Side-chain substitutions in a minibinder against a Flavobacteriales AAA domain-containing protein

The site on this AAA domain-containing protein from Flavobacteriales poses a problem of mixed chemistry. Its largely helical surface sets nonpolar side chains among acidic and basic ones, so a binder must cover the former while accommodating the charges beside them. The starting design is a helical minibinder of 77 residues. All complexes described here are modeled, and all binding outcomes are predictions drawn from those models.

Target sequence: MKAIGVNTFINKRFDTFAFDDAWKDSFGEPEKNFKMIVYGSSGNGKTEFSVKFAKYLATFGKVAYCSYEQGISKSLQDAIVRNNMEEVSGKVMFLSGGSLPDLIEYIRKSGSKIVIIDSLDYMKLTTEQFKVLIKTFPKKAFIIVAWSKNEAPKSQYGKDIEFMCDIKSYVENFRIKMPRSRFGGNKEFVIWNEGKTVKKNAQPSLFDTE

Starting binder sequence: SSEDEDAALYADLSHEQSKEVKELFLRELERLGREHRALVASGKATPESLAAFEHDGELLERFFLAVDRADAKKRAQ

Modelled complex:
């Protein structure tokens, strides 16, 4: 058990991500070890958000993007290209699967500061396995992508992990209307503005086809 | 050494937290064992699944021991 007094606590410095613009408006300035769950139904923009966020987070540190659902696939490649991820080449690594102990070893060896798991449901990540990850890496950020049902995580493990998270975002129609960040912000986040690009170019591949 | 690098992951755990994390690793080993036995019993085990079982088991044991070493170092101080 550890104890801290009010004046010591008030003056304690925390390592935070200095988010700006729409990211700050929606999520605030999270601690560098923040835990987040992002959930939604297929085709609503979960993967597009995850790639977009990975790019942004790459400006703060190395990102391990664990692609359990998409793998190393054409659809993920298309999302990478749409988001100009070449601009953060060398800062984001994409992993295709792996067990929990493989992931621990990779994170340790690579020095990744941010870990994105897409998805909890394909990895079959349990609550206990998530506890292992965050206790092994108490200074790293974790973003868990999950399937939804009735505007909540679909699986019981997803519901349990949500209670452990600082940020709990429901994705619908390429938006997060209520980000639910404990770090403030909480304005709507627009993942994709459908009206500007799709109608002009008539390109059906601009949307995630999950 | 690699043992010291592994132990460093767990250097900030209290003794009670170390007991909790070791228990979590033991439950993961038990789950891995159950999955392996189910594959063998159903005839679905492959050379690849057997190799993966052995590899994951070695890593889980390595991290369990890392927690134990980190806890022992803390008590020696």

Every substitution is made in the binder. Each candidate is compared with the baseline, the best design up to that point, which is initially the starting design.

1. L24D, in helix 2, is predicted to strongly disfavor binding. The leucine lies against the target's E128, K131 and V132. Aspartate still touches V132 and forms a salt bridge with target K135, but it brings a negative charge close to E128, and binder E20 loses its own bridge to K135. Repulsion and poorer nonpolar cover probably outweigh the new pairing, and leucine stays.

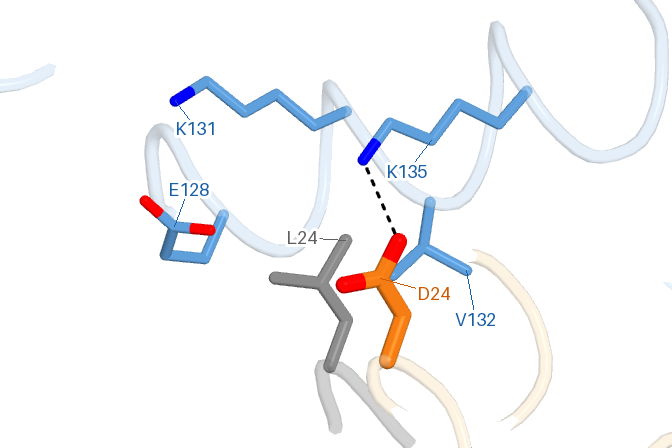
L24D beside target E128, K131, V132 and K135, with the old side chain in gray, the new one in orange and target residues in blue. Here and below, any dashes link polar atoms that lie close in one sampled model; only those that persist from model to model count as bonds in the text.

2. With L13V and L24A together, the predicted interaction suffers. Loop residue 13 only grazes the target as either leucine or valine, while alanine at 24 keeps target V132 but no longer reaches E128 or K131. Reduced packing at 24 is a plausible cause, although the two effects cannot be separated. Neither substitution is kept.

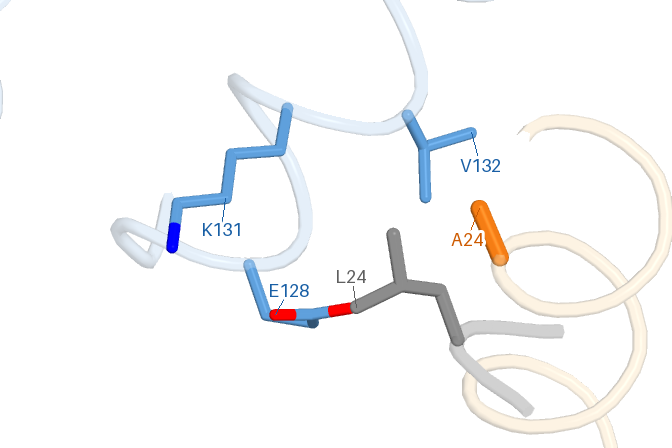
L24A with target E128, K131 and V132.

3. F63Y, in helix 3, likely disfavors complex formation. Phenylalanine rests on the target's I104 and E105. Tyrosine keeps both, extends to P101 and R108, and hydrogen-bonds to E105 and the P101 backbone, while binder E5 loses its salt bridge to R108. The added bonds may not repay the cost of taking a hydroxyl out of water. The baseline is unchanged.

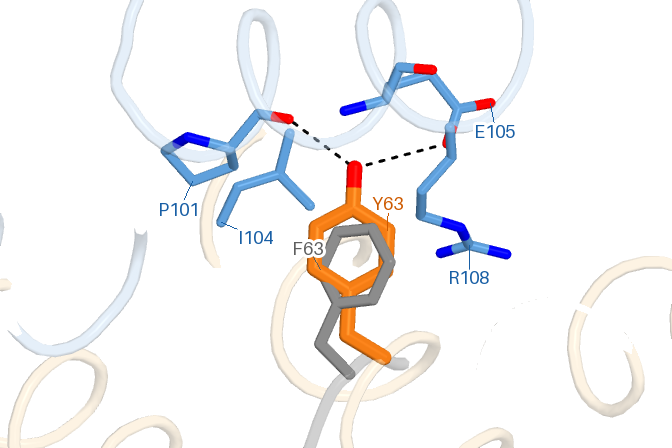
F63Y with target P101, I104, E105 and R108.

4. D6Q, in helix 1, favors binding in the prediction and enters the baseline. Aspartate only brushes target R108, and glutamine makes no lasting contact. Elsewhere, binder L13, L24 and F63 gain packing on target P138, K135 and P101, respectively, while binder E5 loses R108 and binder L9 leaves T136 and F137. Any benefit seems indirect, perhaps arising from a small adjustment in fit.

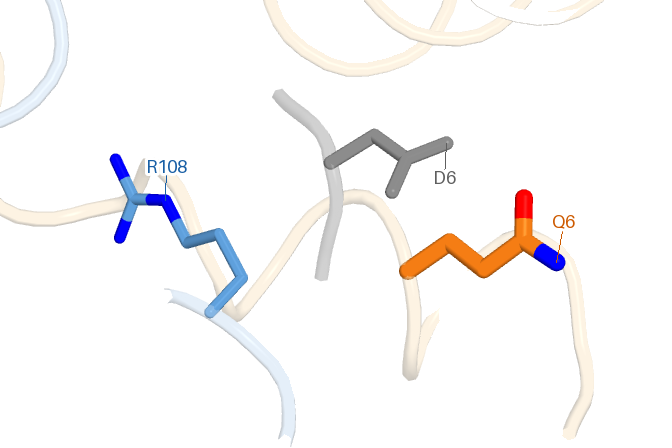
D6Q near target R108.

5. The predicted interaction suffers greatly with E28P, which is discarded. The glutamate, in helix 2, lies against target L100 and hydrogen-bonds to Q129. The variant cannot be placed reliably on the target. Proline cannot supply that side-chain bond and lacks the backbone NH that a helix uses, so both the contact and the helix may be compromised.

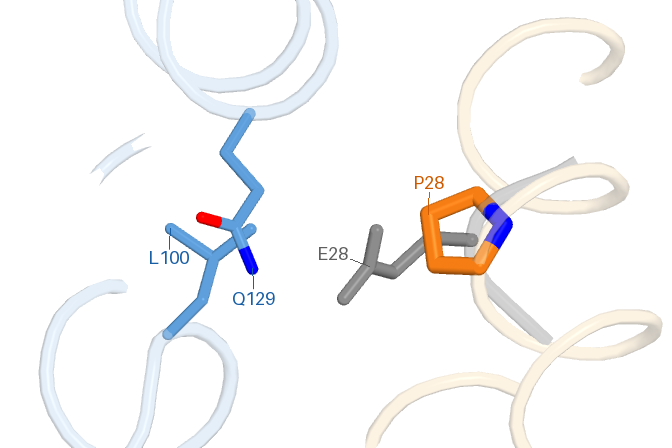
E28P with target L100 and Q129.

6. E20Y likely leaves complex formation essentially unaffected. In helix 2, glutamate both packs against target K135 and pairs with its charge. Tyrosine preserves only the packing, and a salt bridge appears between binder R62 and target E105. The ion pair at 20 thus seems replaceable, but without a clear gain the baseline retains glutamate.

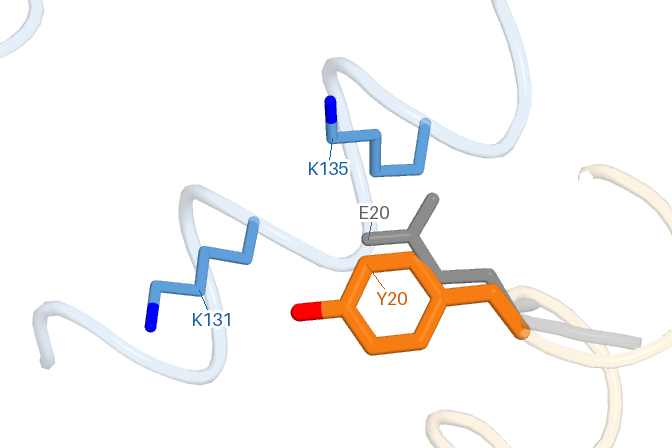
E20Y with target K131 and K135.

7. L9K, in helix 1, has a roughly neutral influence on predicted binding and is not adopted. Both side chains lie against target R108. Lysine's methylene chain can presumably stand in for leucine while its amino group remains in solvent, which would explain why a positive charge is tolerated beside an arginine.

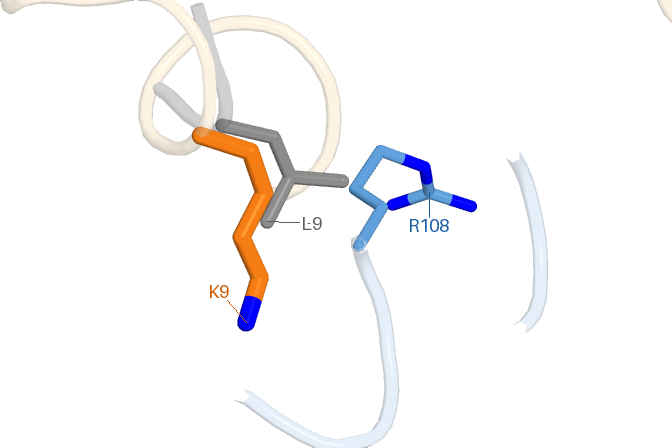
L9K beside target R108.

8. The modeled interaction suffers severely with D56V. This helix 3 aspartate hydrogen-bonds to target S99 and rests on P101, though it also sits near the like charge of D102. Valine would remove that repulsion, yet no dependable bound arrangement emerges. Loss of the hydrogen bond and the poor helix propensity of a β-branched residue may both contribute. Aspartate is retained.

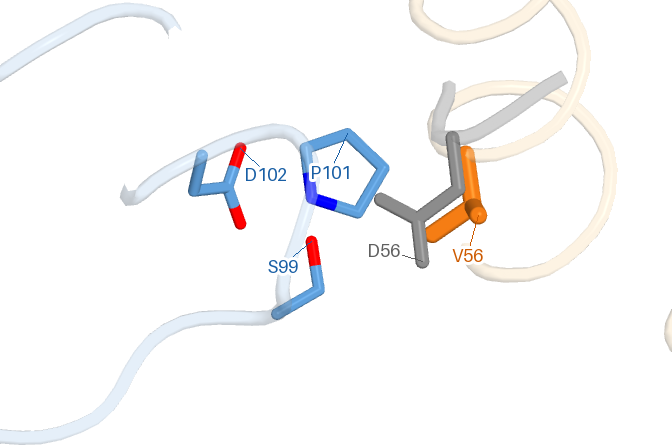
D56V with target S99, P101 and D102.

9. Q17R, in helix 2, likely disfavors complex formation by a wide margin. Glutamine makes only glancing contact with target P138, whereas arginine places a positive charge near target K135. Repulsion is the apparent cause, suggesting that even a peripheral position can be costly when a longer side chain reaches a like charge. The substitution is dropped.

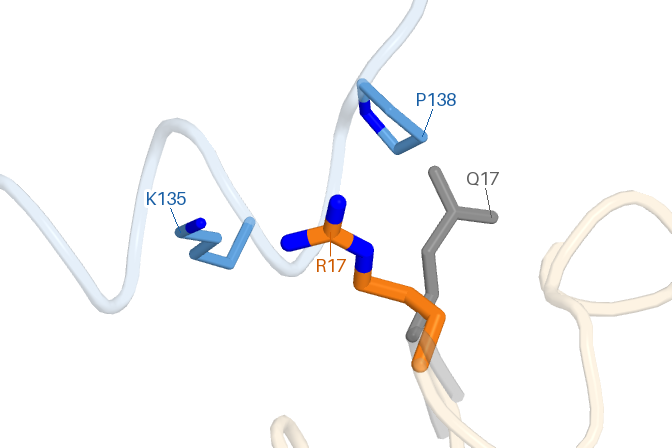
Q17R near target K135 and P138.

10. Y10F and L60Y together are predicted to favor binding, and both join Q6 in the baseline. The helix 1 ring at 10 lies against target R108 with or without its hydroxyl, and tyrosine at 60, in helix 3, takes over leucine's contact with target P101. Binder E28 loses its packing on target L100. Aromatic faces generally suit proline rings, but the contacts do not establish why the pair helps or which member is responsible.

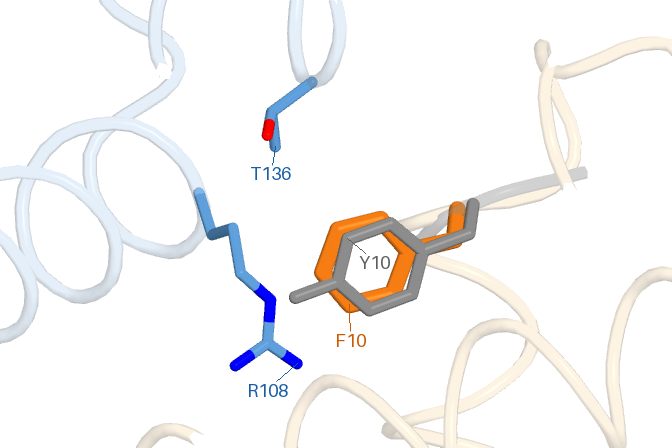
Y10F with target R108 and T136.

11. The predicted interaction suffers with F63V, so phenylalanine remains. In the baseline the ring spans the target's P101, I104 and E105, whereas valine reaches only I104. New contacts of binder Q6 with target R108 and binder V21 with target T136 do not compensate. Given the earlier tyrosine result, the position appears to need size as well as nonpolar character.

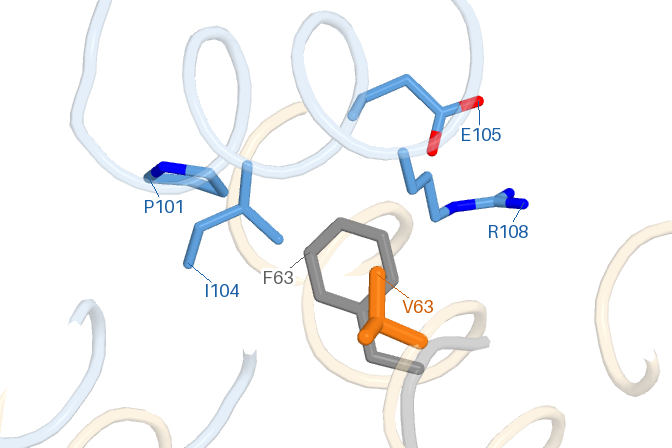
F63V with target P101, I104, E105 and R108.

12. H55F, in helix 3, likely disfavors complex formation strongly and is set aside. Histidine hydrogen-bonds to target D102, and with phenylalanine the model finds no convincing placement for the binder. The replacement ring is aromatic too, but offers the carboxylate no hydrogen-bond donor, so the polar function is probably what matters here.

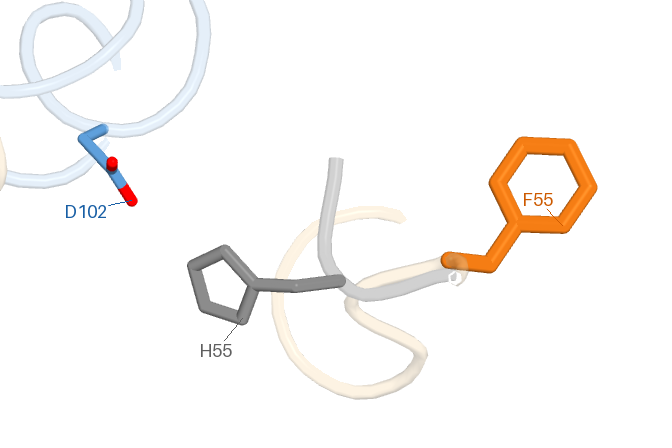
H55F near target D102, with the variant laid onto the earlier design's pose.

13. Q6D, which restores the starting residue, favors predicted binding and is carried forward. Glutamine scarcely meets target R108, but aspartate now forms a salt bridge and a backbone hydrogen bond with it. These seem to outweigh a new approach of binder R62 to the like-charged target K109. Since the opposite substitution was favored earlier, the value of aspartate appears to depend on its surroundings, which now include F10 and Y60.

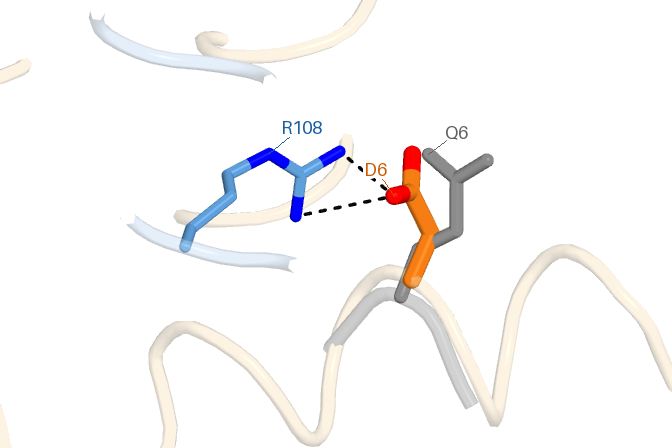
Q6D with target R108.

14. With L13S the computed interaction suffers, and the baseline stands. Leucine in this loop packs against target P138, while serine holds no persistent contact. Binder D12 gains a salt bridge to target K139, but binder D6 loses its backbone hydrogen bond to target R108 and binder F10 its packing there. Leucine may therefore help to position helix 1 as well as cover the proline.

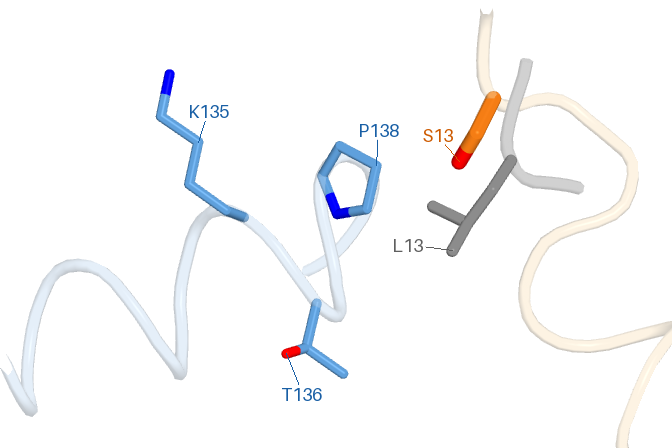
L13S with target K135, T136 and P138.

15. F63H likely disfavors complex formation and is not kept. Histidine retains phenylalanine's packing on target P101, I104 and E105 and adds a hydrogen bond to the P101 backbone, but loses contact with R108. As with tyrosine, extra hydrogen bonding brings no net benefit. All the replacements at 63 are consistent with a preference for a large, wholly nonpolar ring.

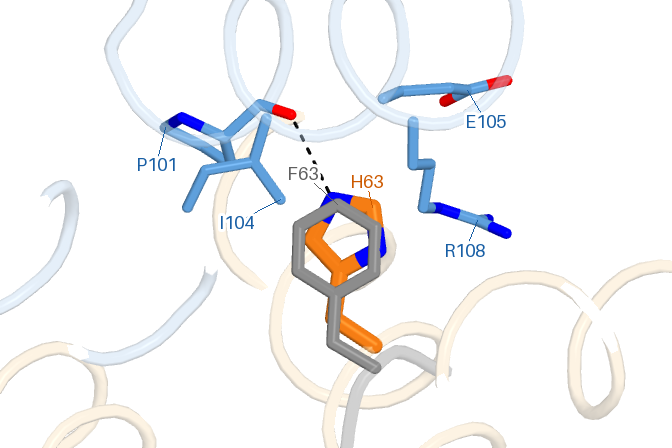
F63H with target P101, I104, E105 and R108.

16. L13F is predicted to disfavor binding markedly and is rejected. Phenylalanine lies on target K135 and T136 instead of leucine's P138, and the binder shifts on the target. Binder E5 and L9 find new contacts, but D6 loses its backbone bond to target R108, and F10 leaves R108 and T136. The ring seems too bulky for the original arrangement, just as serine seems too small.

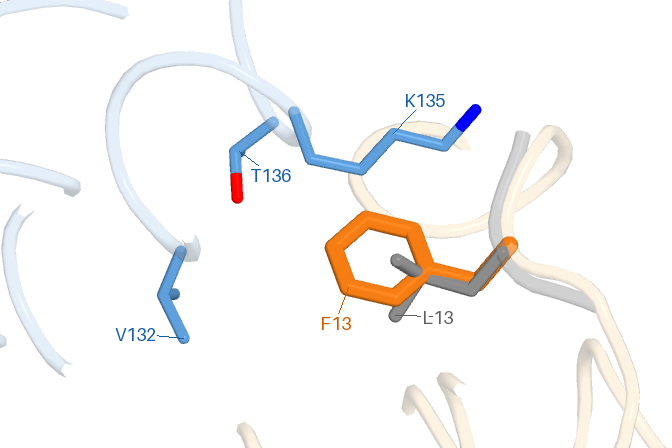
L13F with target V132, K135 and T136, with the old binder laid onto the new pose.

The best design overall is candidate 13, which differs from the start only by Y10F and L60Y. Its interface is modeled with confidence, and its predicted binding is far better than that of the starting design.

Final binder sequence: SSEDEDAALFADLSHEQSKEVKELFLRELERLGREHRALVASGKATPESLAAFEHDGELYERFFLAVDRADAKKRAQ

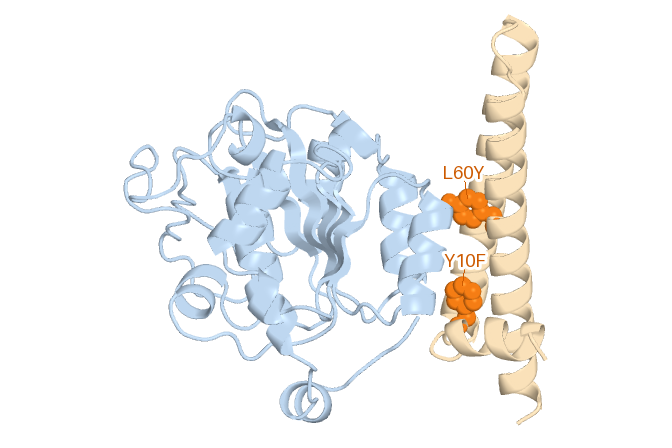
The whole final complex, with the target in pale blue, the binder in pale orange and the side chains that differ from the start as orange spheres.

On this target, the predictions favor nonpolar packing of the appropriate size. Binder position 63 does best with phenylalanine across target P101, I104, E105 and R108. Leucine suits both position 24, over target K131, V132 and K135, and position 13, against target P138. Phenylalanine at 10, on target R108 and T136, and tyrosine at 60, on target P101, are supported as a pair.

The predictions also favor keeping the polar links from binder H55 to target D102, binder D56 to target S99 and binder E28 to target Q129. Aspartate at 6 is preferred where it can pair with target R108, while positions 9 and 20 tolerate the alternatives tried, which preserve their packing. The changes to avoid are an acid at 24 near target E128, arginine at 17 near target K135, proline at 28, nonpolar replacements at 55 or 56, a smaller or more polar residue at 63, and a much smaller or bulkier one at 13.